User: The target is spermine/spermidine acetyltransferase from Erysipelotrichales.

Target sequence: MLKYRRIYELDDELYDFHLRQKQYYLLEGTVPTKEYIIEQMDNPEGFDEKDHYIKKIYYNEKMVALIDYQIGYRFSMKHDNSCLWIGLFLVDESWQRKGIGKEIMEFMIDEYKETCSTVQLACIKENLKGLCFWEKLGFKEIDVKRCGNLEVRVLEKGI

Starting minibinder: SVNLAMYQYRLIERMKRLIEESGGNAEEVAALISRDEYLSLLDIRADPPQRYTEEERRIVEFAIAAYEQYR

The predicted pose of the binder on its target:
């Protein structure tokens, strides 16, 4: 059974988790320094912490995944309050292809289906495995955008 | 997945800082904007985030205009 724990700050376990995600950071073209991770966990000026969730996900006391998501229209590409925006979703490389990502997303959809009508995210164009994962879960591309030097596909699923 | 929405807001914040530090000098601002940043500013103009303020719009438009004039 997966256990979800909301966090607010970087600790050694989370830092080590990010360091293990080597393929993701190669695709992003970024070194996950502590400063980089803290910046991504923070909120822009004028945003409310209550709408930003960062959760560690455990299986048998081991951290197997991380999900960072935001609710509210300031984060959605459709500009509405009923969108669940996934900022970052990582399943540990050694736990991939075991159905954990699907289980997490099914939990998230069930948890938020009464308050959100869609789930949105941006997937790096070259992340073919990620794109396949989201497509199998019923996500569809609604746009293509630039994120620094990256091209990303904006994906959406109705819930 | 990568947090596109947070990137866009951080980019606007960076443009605001560049404009303030240059005293509104378009050529100085343009010199500090990368091509990738310019393309992202065009995305923001085309599909702005919700609650996109008039100040934020002015910042984005100034940065785009500066880049197009001097770069």
């Amino acid at each position: 059974m997966l256990k979800y724990r909301r966090i607010y700050e970087l600790d050694d376990e989370l830092y080590d988790f990010h360091l293990r995600q080597k393929q993701y950071y190669l695709l992003e073209g970024t070194v996950p320094t502590k400063e980089y991770i803290i910046e991504q966990m923070d909120n822009p000026e004028g945003f409310d912490e209550k709408d930003h969730y960062i959760k560690k996900i455990y299986y048998n006391e081991k951290m197997v995944a991380l999900i960072d998501y935001q609710i509210g229209y300031r984060f959605s590409m459709k500009h509405d309050n009923s969108c669940l925006w996934i900022g970052l979703f990582l399943v540990d490389e050694s736990w991939q292809r075991k159905g954990i990502g699907k289980e997490i997303m099914e939990f998230m959809i069930d948890e938020y289906k009464e308050t959100c009508s869609t789930v949105q995210l941006a997937c790096i164009k070259e992340n073919l495995k990620g794109l396949c994962f989201w497509e199998k879960l019923g996500f569809k591309e609604i746009d293509v955008k630039r994120c620094g030097n990256l091209e990303v596909r904006v994906l959406e699923k109705g819930i | 997945s990568v947090n596109l929405a947070m990137y866009q807001y951080r980019l606007i914040e960076r443009m605001k800082r560049l404009i303030e530090e240059s005293g509104g000098n378009a050529e100085e601002v343009a010199a500090l904007i990368s091509r990738d940043e310019y393309l992202s500013l065009l995305d923001i103009r085309a599909d702005p985030p919700q609650r996109y303020t008039e100040e934020e719009r002015r910042i984005v438009e100034f940065a785009i205009a500066a880049y197009e004039q001097y770069r």

All structures and outcomes here are computed predictions about the interface, not measurements.

Is the L4F+E13A mutant likely to gain or lose affinity?

Reply: It is predicted to gain a great deal, and becomes the baseline. In binder helix 1, F4 keeps leucine's contacts with target W85, K145 and C147, and trades A122 and V152 for M77 and R146. E13A gives up a hydrogen bond to the backbone of target E45, but removes a negative charge beside that acid. Fuller packing and less repulsion may both help; their shares can't be separated.

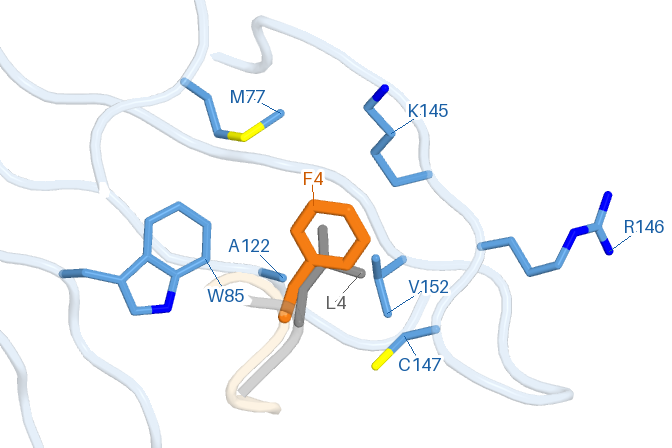
L4F among target M77, W85 and K145–C147, with the old side chain gray, the new one orange and target residues blue. In every panel, a dashed line is a polar contact in that particular model; some don't hold up in repeat predictions, and the text doesn't count them.

User: Does Q50Y improve binding?

Reply: No, predicted binding is far worse. This binder loop position exchanges target S76 for Y73 and R74, while binder Y9 and R51 lose contacts with target Y73–F75. The bulky ring may displace its neighbors.

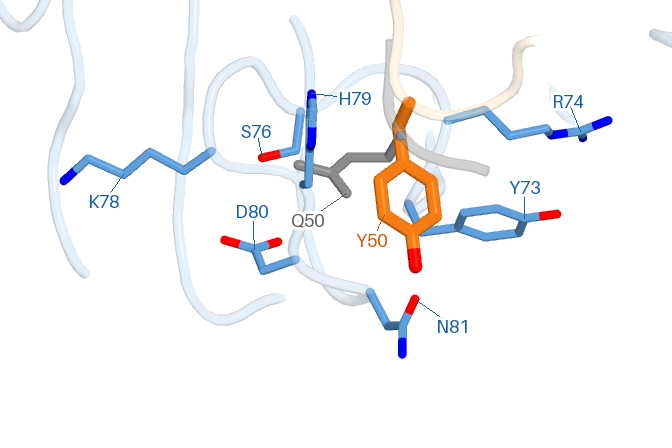
Q50Y near target Y73, R74, S76 and H79.

User: Is binding preserved in F4L+R10Y?

Reply: No, it is predicted to fall sharply. Restoring leucine loses target M77, W85 and R146, though it gains F75 and A122. In helix 1, binder R10 hydrogen-bonds to the target backbone at E39, Q40 and D42, whereas tyrosine reaches only E39. Either mutation could be responsible.

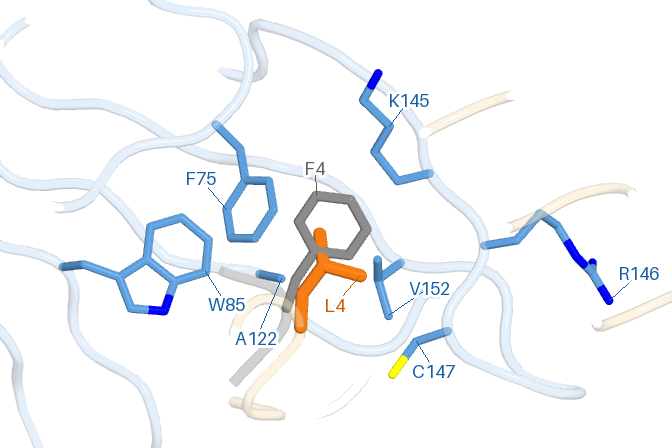
F4L among target F75, W85, A122 and K145–C147.

User: With N3S+D47E, would the complex be more or less stable?

Reply: Much less stable, as modelled. Both mutations lie in binder loops. The shorter S3 keeps its backbone bond to target G87 but loses asparagine's hydrogen bonds to Q70 and W85. E47 retains the salt bridge to target K145 and drops the one to K78. Both losses may count.

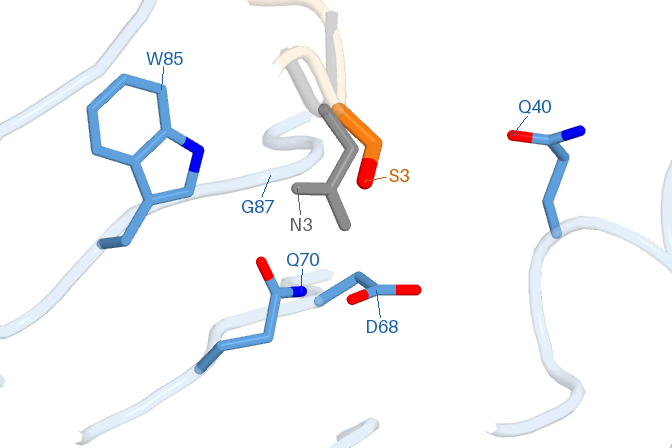
N3S near target Q70, W85 and G87.

User: Will R10Q let the binder engage more strongly?

Reply: No, it is expected to engage far less strongly. The mutant can't be placed reliably, so its contacts are unknown. Shorter, neutral glutamine probably cannot reproduce arginine's hydrogen bonds to the target backbone.

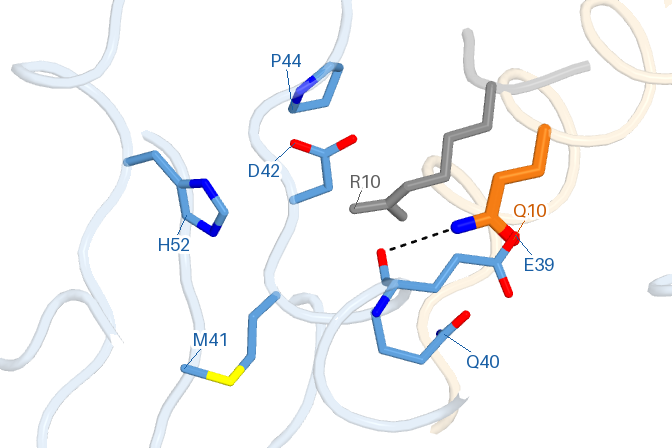
R10Q near target E39, Q40, D42 and P44.

User: Does D43L improve binding, or is it a liability?

Reply: It's a major predicted liability. D43, in binder helix 3, forms a salt bridge with target R146, which leucine cannot do. That is a plausible cause, though the mutant's placement is too uncertain to show new contacts.

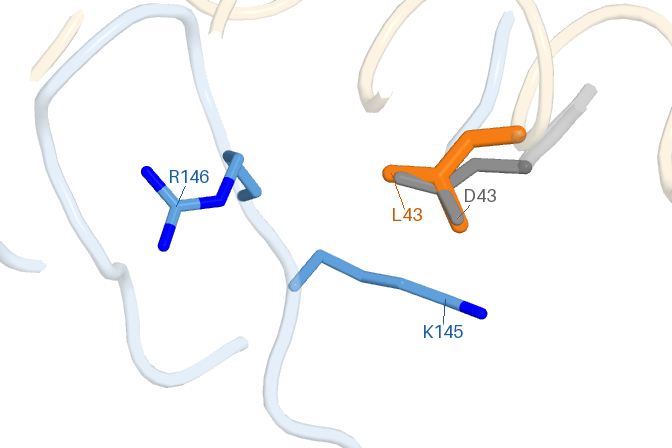
D43L beside target K145 and R146.

User: Is R10L+D36N likely to gain or lose affinity?

Reply: A large loss is predicted. L10 merely touches target E39, without arginine's hydrogen bonds. N36, in helix 3, adds a hydrogen bond to target N149, but the binder shifts and its N3 lets go of target Q70 and W85. Given R10Q, the missing arginine is the likelier cause.

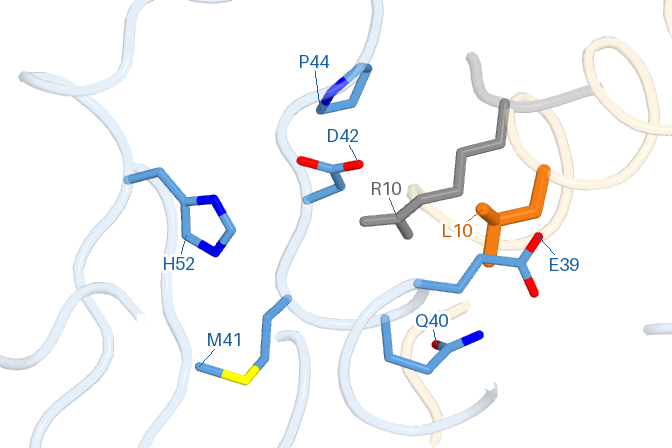
R10L near target E39, Q40, D42 and P44.

User: Does Y9V improve binding?

Reply: No, computed binding is much worse. From helix 1, binder Y9 lies against target F47, R74 and F75 and hydrogen-bonds to the R74 backbone. Valine touches only target P44 and F47, and seems too short to bridge the two patches.

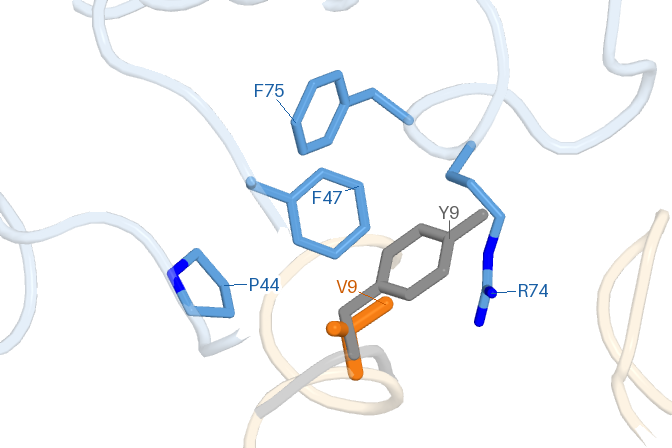
Y9V among target P44, F47, R74 and F75.

User: Is binding preserved with R10Y alone?

Reply: No, predicted binding drops steeply, and no dependable bound arrangement emerges. Tyrosine is harmful even with binder F4 present, presumably because one hydroxyl cannot replace arginine's charged cluster of hydrogen-bond donors.

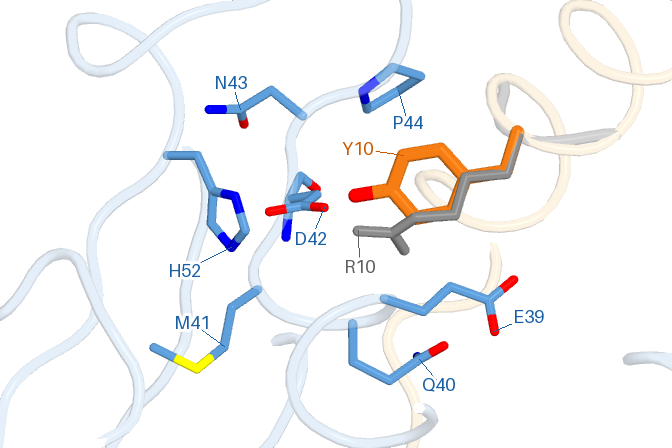
R10Y overlaid on the baseline's pose, near target E39, Q40 and D42.

User: Would S40N make the complex more or less stable?

Reply: More stable in the prediction, so it joins the baseline. In helix 3, binder S40 only grazes target R146 and G148. Asparagine rests against both and hydrogen-bonds to the G148 backbone. Its extra reach apparently outweighs a lost salt bridge between binder E56 and target R74.

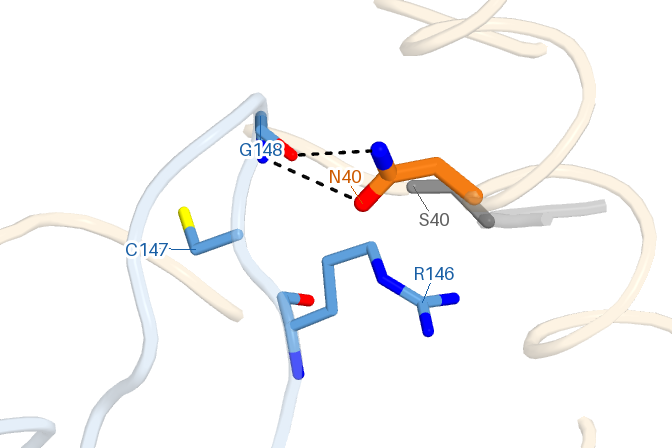
S40N beside target R146, C147 and G148.

User: Will Y9F let the binder engage more strongly?

Reply: No, modelled engagement is far weaker. Phenylalanine keeps target F47 but exchanges R74 and F75 for P44 and Y73, losing the bond to the R74 backbone. Together with Y9V, this suggests that tyrosine's hydroxyl holds the ring in position.

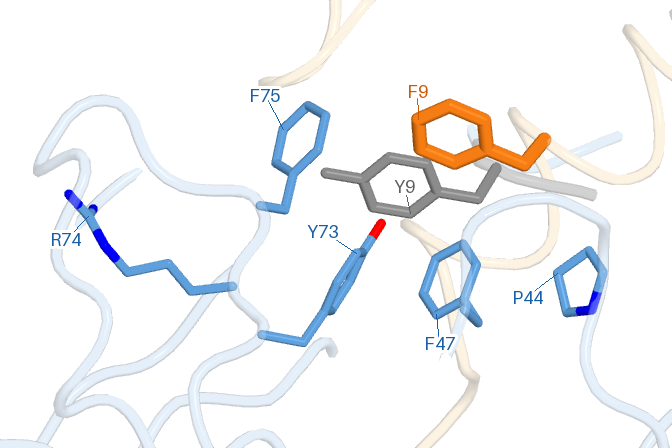
Y9F among target P44, F47 and Y73–F75.

User: Is D43E an improvement or a liability?

Reply: A predicted liability. Glutamate contacts target K145 and R146 and hydrogen-bonds to the R146 backbone, but aspartate's salt bridge is gone. The charge is unchanged, so the extra length probably puts it in a less useful place.

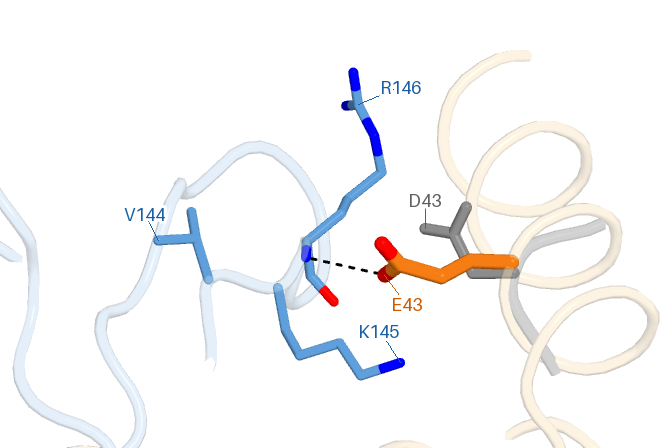
D43E beside target V144, K145 and R146.

User: Is P49Q likely to gain or lose affinity?

Reply: It is expected to lose affinity. Binder P49 only brushes target R74, while glutamine hydrogen-bonds to target H79. However, binder N3 and A5 lose contacts with target W85. Proline's rigidity may serve this loop better than an added bond.

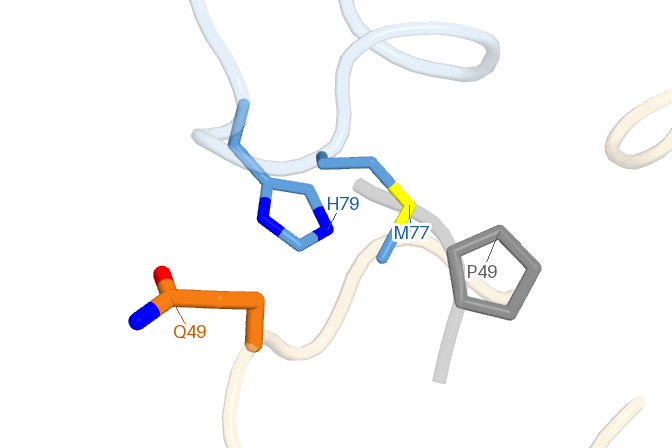
P49Q near target M77 and H79, with the old binder overlaid on the new pose.

User: Does M15V improve binding?

Reply: Yes, predicted binding improves, and M15V enters the baseline. Neither residue at this helix 1 position makes a consistent target contact. Elsewhere, binder S1, V2 and N3 gain contacts with target L121, G87 and D68, respectively, and lose others with Y24, V152 and W85. The effect appears indirect, and these exchanges don't clearly explain it.

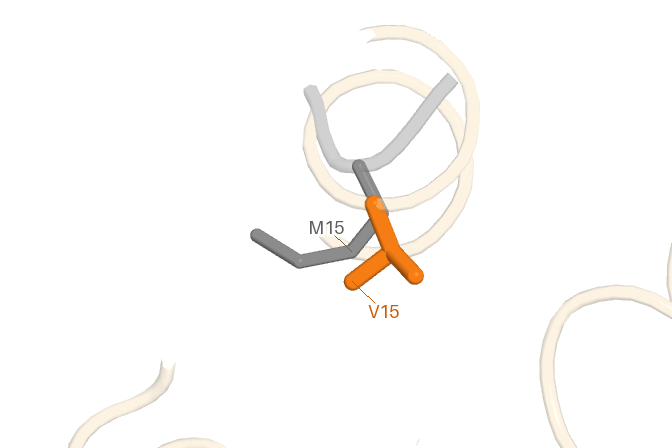
M15V, with no target residue close enough to draw.

User: Is binding preserved in A13D?

Reply: No, it is greatly reduced in the prediction. Binder A13 has no lasting target contact. Aspartate hydrogen-bonds to the backbone of target E45 but puts a negative charge beside it, as the original glutamate did, and binder V2 loses contacts with target G87 and A122. Repulsion plausibly outweighs the new bond.

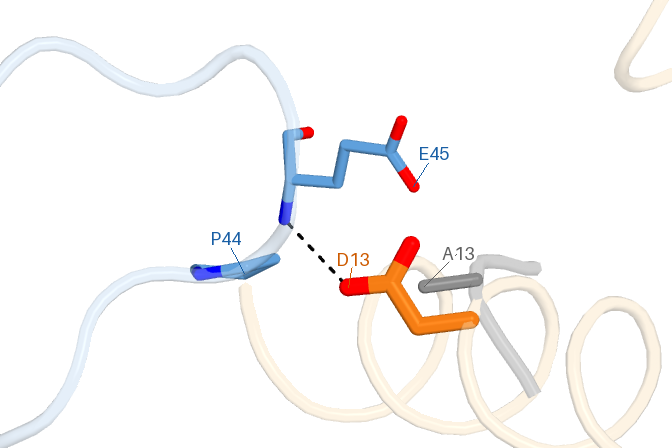
A13D beside target P44 and E45.

User: With K16L+R51I, would the complex be more or less stable?

Reply: Far less stable, as computed. In helix 1, K16L removes a salt bridge to target E45. Binder loop residue R51 runs along target R74–M77, hydrogen-bonding to the R74 and S76 backbone; isoleucine instead touches target G46 and H79, and the binder shifts. Either loss of polar contacts could explain the drop.

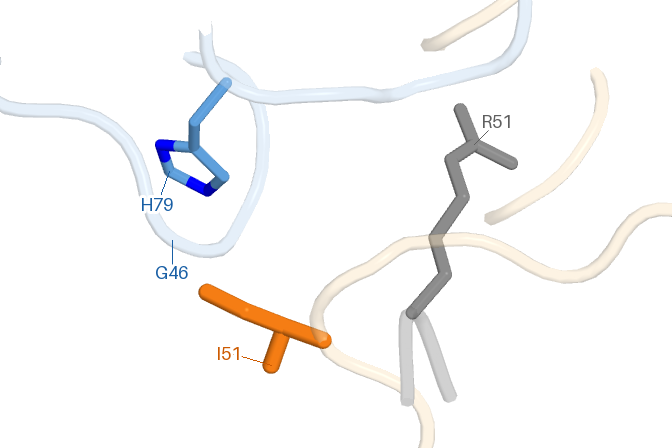
R51I near target G46 and H79, with the old binder overlaid on the new pose.

User: Which design is best overall, and what does this target want from a binder?

Reply: The best is L4F+E13A+M15V+S40N, predicted to bind far better than the starting design.

Final sequence: SVNFAMYQYRLIARVKRLIEESGGNAEEVAALISRDEYLNLLDIRADPPQRYTEEERRIVEFAIAAYEQYR

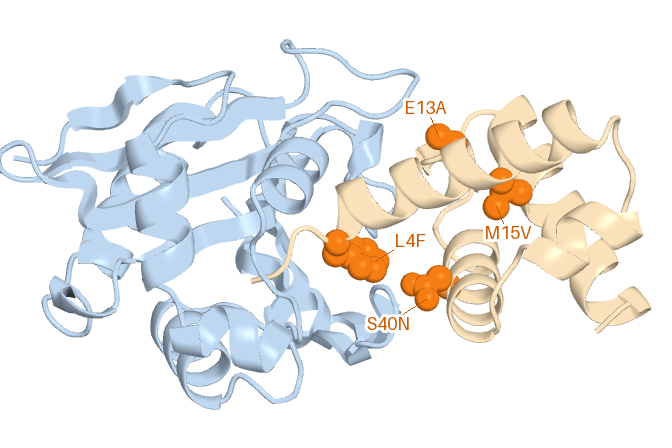
The final complex, with the target pale blue, the binder pale orange and the L4F+E13A+M15V+S40N side chains as orange spheres.

The predictions favor binder side chains that hydrogen-bond to the target backbone: tyrosine at 9 for target R74, arginine at 10 for the region around target Q40, and asparagine at 40 for target G148. They also favor a short acid at 43 facing target R146, uncharged alanine at 13, proline at 49 and, for unclear reasons, valine at 15.

Support for other binder positions comes only from paired mutations: aromatic F4 against target M77 and W85, polar N3 near target Q70, acidic D47 by target K145, basic K16 by target E45, and R51 along target R74–M77.

The predictions argue against an acid at binder position 13, a bulky ring at 50, and hydrophobic replacements for the polar anchors. A new hydrogen bond is no guarantee of improvement, since it can come with repulsion or the loss of existing contacts.